# An antibody Fv against a fungal SGF29 domain

Our target was an SGF29 C-terminal domain-containing protein from Mucoromycotina: MLQPRNVIAVHEADEIHGAEISVGNDVLALYPGTTCFYKATVITPPSKNKDTNYLSSYKVQFEDDNDQVKYVLARNVLEVPKPK

Our starting binder was this antibody Fv: VH: QVQLTESGPGLVAPSQSLSITCTVSGFSLTDYRVHWVRQPPGKGLEWLVVITTSGGSNYNSALKSRLSISKDNSKSQVFLKMNSLQTDDTAMYYCARGNTMDYWGQGTTLTVSS VL: DIELTQSPATLSVTPGDSVSLSCRASQSVLKALHWYQQKSHESPRLLIKYADRLESGIPSRFSGSGSGTDFTLSINSVETEDFGMYFCQQSLYSQRTFGGGTKLEIK

HC and LC denote the binder's heavy and light chains, with residues numbered sequentially along each chain. Nothing here was measured: every structure and every outcome was computed.

The site had two parts. The HC faced an acidic stretch of the target, containing E63, D64, N66 and D67. The LC lay mainly across the neighbouring strands, around target V23, T41, I43 and Q61. Each step modified the running best and was compared with it.

## CDR-H2 and CDR-L1

We began with HC N58→R, replacing an asparagine that hydrogen-bonded to target N66. With this mutation, the binder may well bind the target far less avidly. No reliable pose emerged, so we could only guess that arginine was too long for this spot, despite the acidic residues nearby. We kept the starting design.

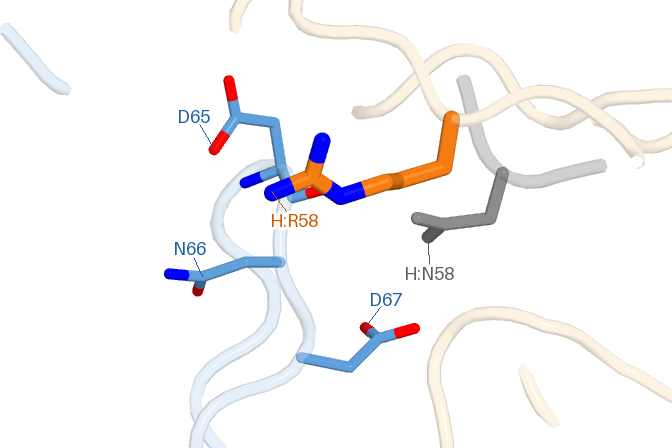
HC N58→R near target D65, N66 and D67, with the old side chain in gray, the new one in orange and target residues in blue. Each close-up shows one of several predicted models, with close polar atoms joined by dashes; some don't hold up in repeat predictions, and the text doesn't count them.

The next step paired HC S54→A with LC A32→V. The serine hydrogen-bonded to target D64, while the alanine had no consistent contact. Here was the takeaway: predicted binding deteriorated sharply. The complex could not be modelled with confidence. Losing the hydroxyl might have hurt, as might crowding by valine, but we could not separate the two, and neither was kept.

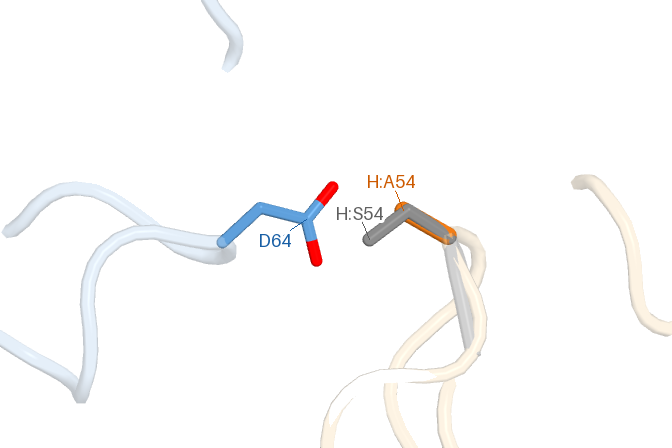
HC S54→A beside target D64, with the variant laid onto the earlier design's pose.

Then came LC K31→Q, at a lysine resting against target V23. In this variant, predicted recognition of the target was better. Glutamine kept the V23 contact and added a hydrogen bond to target K48, while HC R33 gained a salt bridge with target E63. A neutral amide probably suited the neighbourhood of K48 better than another positive charge. This became the running best.

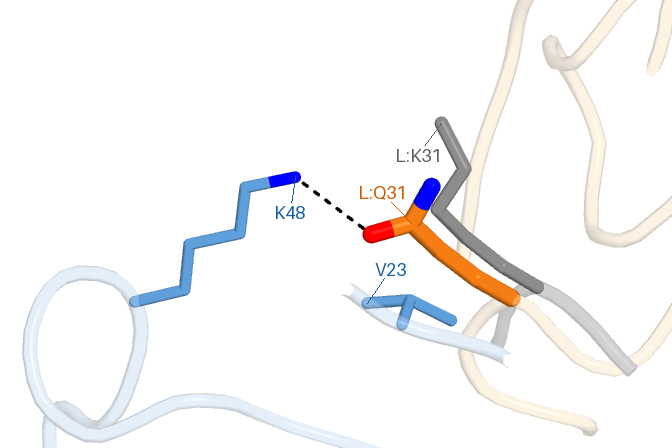
LC K31→Q with target V23 and K48.

HC G56→N put a side chain where glycine had made no regular contact. With it, the binder may well bind the target much as before. The asparagine hydrogen-bonded to target D64, HC T52 and T53 packed against target E63, and the HC T30 backbone bonded to target K39. These additions brought no clear gain, perhaps because exposed polar groups are already well satisfied by water. Glycine stayed.

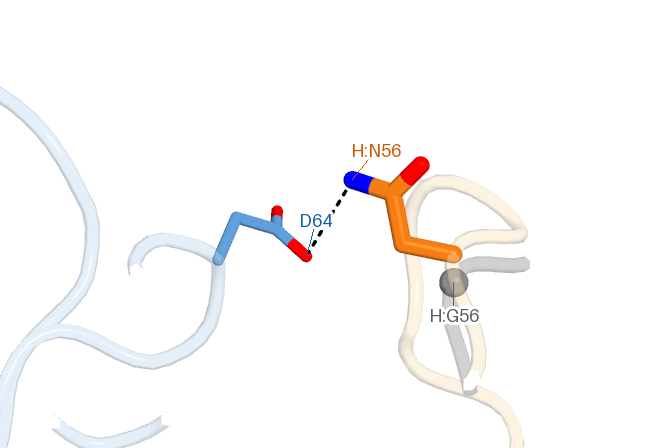
HC G56→N beside target D64.

## The acidic stretch and its borders

We next combined HC R33→F with LC R53→N. HC R33 formed salt bridges with target E63 and D67 and bonded to the E63 backbone, while LC R53 bonded to the backbone of target V23. The takeaway was that predicted binding fell steeply. No trustworthy pose was found. Phenylalanine cannot pair with carboxylates, and asparagine has less reach than arginine, so either could have been responsible. We dropped both.

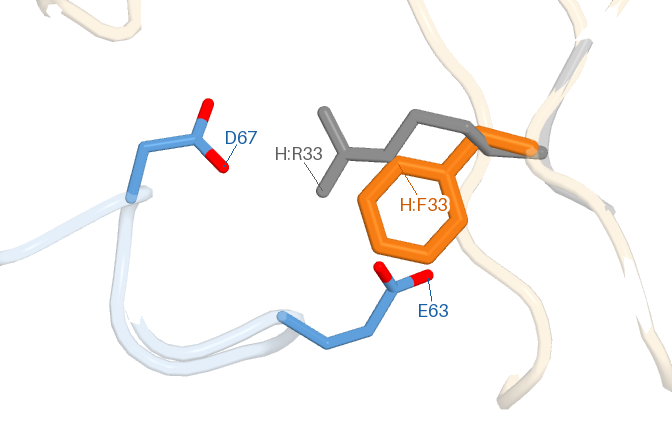
HC R33→F near target E63 and D67, with the variant laid onto the earlier design's pose.

LC S94→T added a methyl group to a CDR-L3 serine lying against target D67. In this variant, modelled recognition was poorer. Threonine instead hydrogen-bonded to the backbone of target N66, and HC T53 gained contact with target E63. The contacts did not explain the decline, though the branched side chain may have fitted awkwardly. We retained serine.

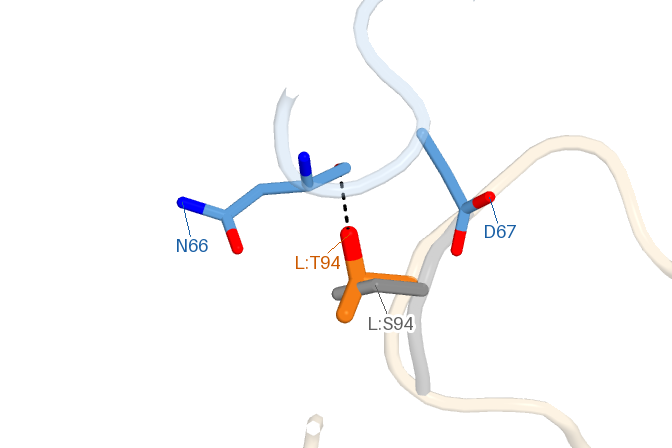
LC S94→T with target N66 and D67.

In the same loop, LC R96→K changed a residue that formed a salt bridge with target D67. With lysine, the binder may well bind the target more avidly. The salt bridge remained and no other contact changed, leaving the gain unexplained. Possibly the smaller charged group fitted better beside D67, which also paired with HC R33. This became the running best.

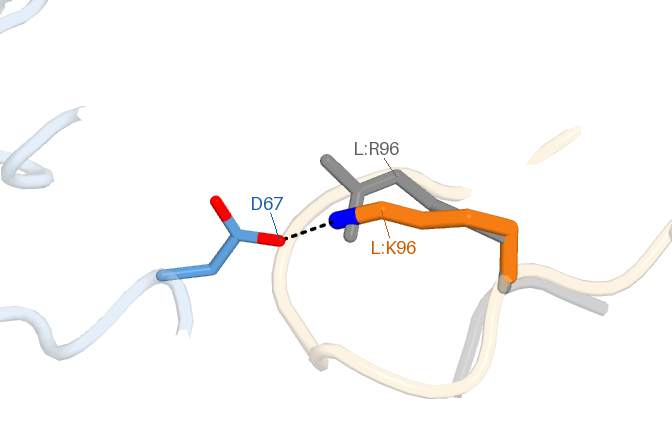
LC R96→K facing target D67.

HC N99→L altered a CDR-H3 residue that had no persistent target contact at that stage. The takeaway here was a large drop in predicted binding. Leucine only grazed target T41, Q61 and D67, and LC Q31 lost its bond to target K48. A hydrophobic group was probably a poor match for these polar neighbours, so asparagine stayed.

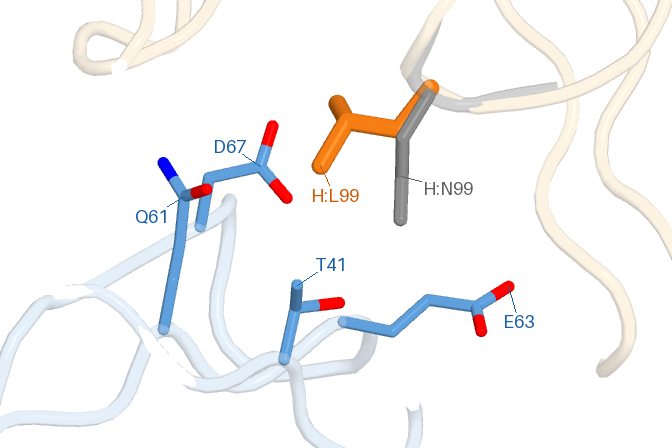
HC N99→L among target T41, Q61, E63 and D67.

HC S54→R revisited the serine that hydrogen-bonded to target D64. In this variant, computed recognition was weaker. Arginine lay against D64 without forming a salt bridge. HC N58 regained a bond to target N66, but the bond from LC Q31 to target K48 disappeared. A short, well-placed hydroxyl apparently served better than a long positive side chain, and we kept serine.

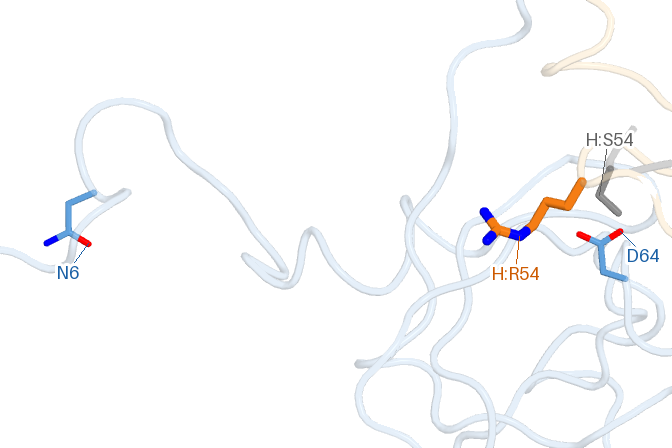
HC S54→R with target N6 and D64.

HC R33→N, made alone, replaced the arginine that engaged target E63 and D67. With asparagine, the binder may well bind far less avidly. The variant had no dependable pose. Polarity alone seemed insufficient here, presumably because the acidic pair called for arginine's charge and reach. The mutation was discarded.

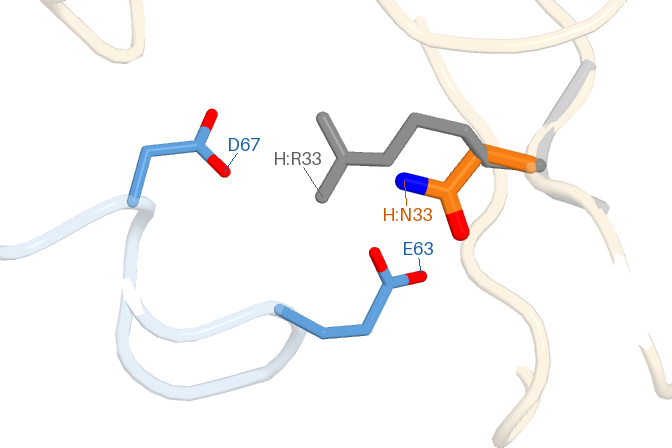
HC R33→N near target E63 and D67, with the variant laid onto the earlier design's pose.

## The HC loops and the target's strands

The following step joined HC G56→R with LC L30→D. The glycine had no stable contact, and the leucine packed against target I43. Here was the takeaway: predicted binding improved. HC R56 lay against target D64 and bonded to its backbone, while LC D30 kept the I43 contact and formed a salt bridge with target K59.

Elsewhere, HC R33 traded its polar bonds to target E63 for packing, HC T52 also packed there, and LC R53 came near the like charge of target K82. Both new side chains complemented the local charge, a plausible reason for the gain, though neither could be credited alone. The pair became the running best.

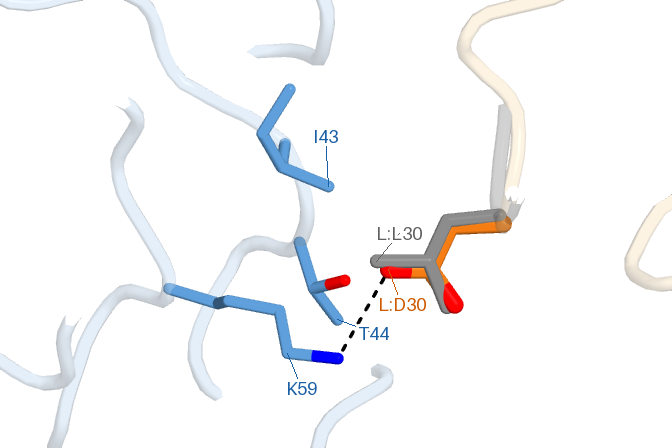
LC L30→D with target I43, T44 and K59.

HC R33→P replaced an arginine that now packed against target E63 and still paired with target D67. In this variant, predicted recognition was far poorer. Proline merely brushed E63, the salt bridge was gone, and HC N99 lost a hydrogen bond it had acquired to target T41. As with the other replacements here, the missing long, positive side chain was the likely cause, and proline may also have strained the backbone. Arginine stayed.

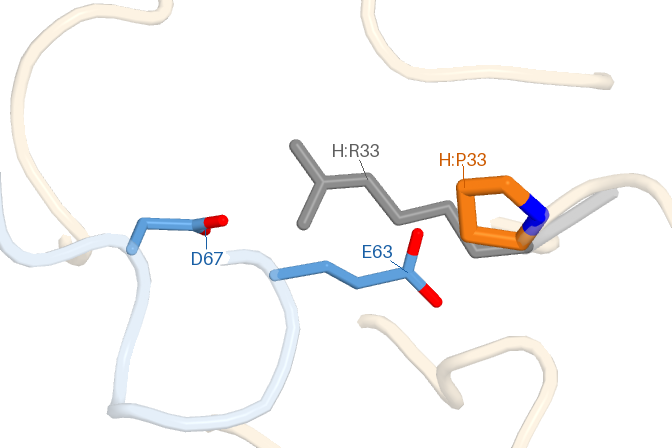
HC R33→P near target E63 and D67.

HC N58→L changed an asparagine that by then simply rested against target N66. With leucine, the binder may well bind just as before. It made the same contact, and LC R53 was no longer close to target K82. Given the earlier arginine result, this position seemed to accept a medium-sized neutral side chain, polar or not. The running best was unchanged.

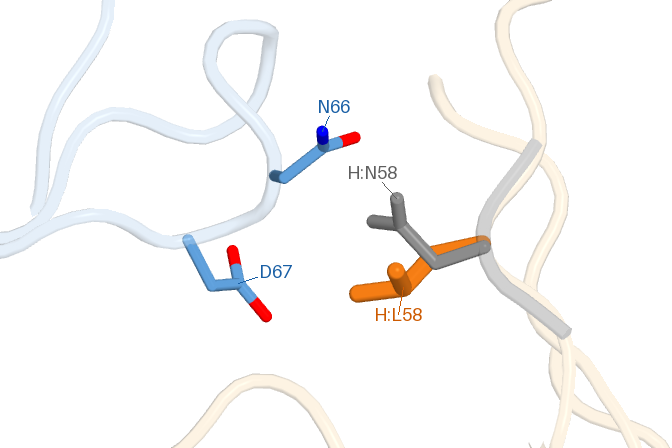
HC N58→L with target N66 and D67.

LC L92→I altered a leucine that packed against target I43 and V69 and bonded through its backbone to target Q61. The takeaway was that predicted binding held steady. Isoleucine preserved all of these contacts, and LC R53 again moved clear of target K82. Either isomer apparently covered this hydrophobic patch, and we stayed with leucine.

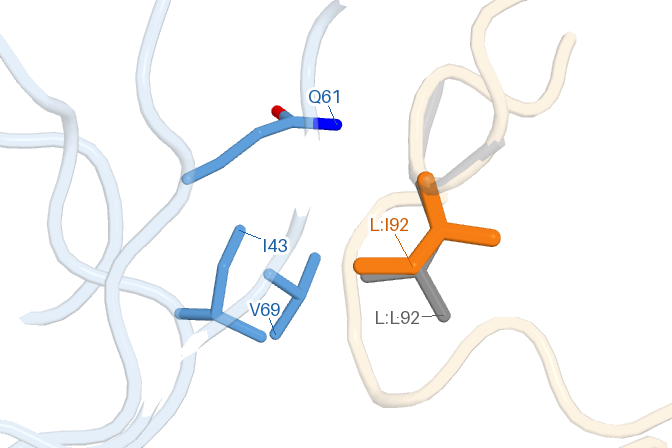
LC L92→I with target I43, Q61 and V69.

LC D30→G removed the side chain that touched target I43 and paired with target K59. In this variant, modelled recognition was poorer. Glycine made no lasting contact, and HC D31 lost a backbone bond to target K39. HC R33 exchanged packing on target E63 for a bond to its backbone, and LC R53 left target K82. Aspartate's packing and charge probably both helped, although glycine may also have loosened the loop. We kept aspartate.

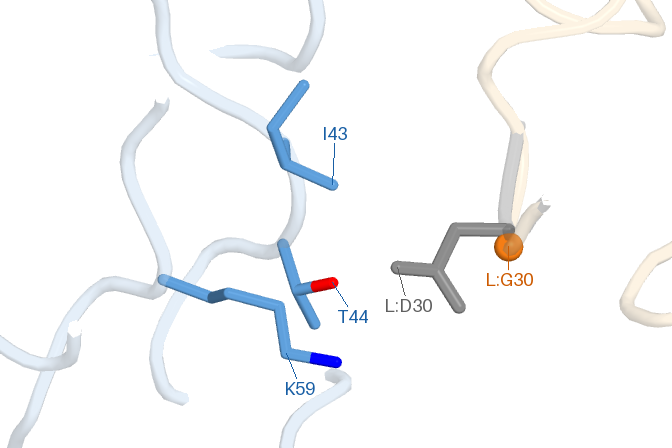
LC D30→G near target I43, T44 and K59.

## The whole interface

The best design overall carried HC G56→R together with LC L30→D, K31→Q and R96→K. It had a confidently modelled interface and was predicted to bind far better than the starting Fv.

Its sequence was: VH: QVQLTESGPGLVAPSQSLSITCTVSGFSLTDYRVHWVRQPPGKGLEWLVVITTSGRSNYNSALKSRLSISKDNSKSQVFLKMNSLQTDDTAMYYCARGNTMDYWGQGTTLTVSS VL: DIELTQSPATLSVTPGDSVSLSCRASQSVDQALHWYQQKSHESPRLLIKYADRLESGIPSRFSGSGSGTDFTLSINSVETEDFGMYFCQQSLYSQKTFGGGTKLEIK

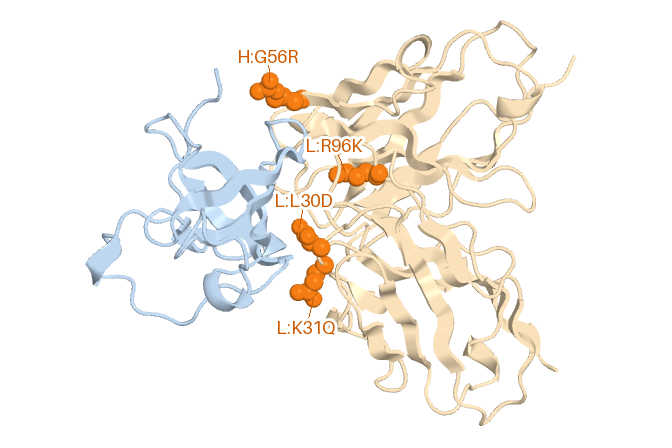
The whole final complex, with the target in pale blue, the binder in pale orange and side chains that differ from the start as orange spheres.

So what did this target want? The predictions favored positive side chains facing target D67: arginine at HC 33, where every replacement tried fared far worse, and lysine at LC 96. Around target D64, they favored a small hydroxyl at HC 54, with arginine accommodated at HC 56. Medium-sized neutral residues suited HC 58, asparagine suited HC 99, and serine suited LC 94.

Along the strands, they favored leucine or isoleucine at LC 92, over target I43 and V69, with the LC 91 and 92 backbone bonding to target Q61. LC Y50 and R53 held the region around target V23, though neither was tested alone. Aspartate at LC 30 complemented target K59, and glutamine was preferred to lysine at LC 31, even though its bond to target K48 did not persist.

The predictions argued against arginine at HC 54 or 58, leucine at HC 99, threonine at LC 94 and glycine at LC 30. On this acidic site, positive charge appeared to help only where the side chain also fitted.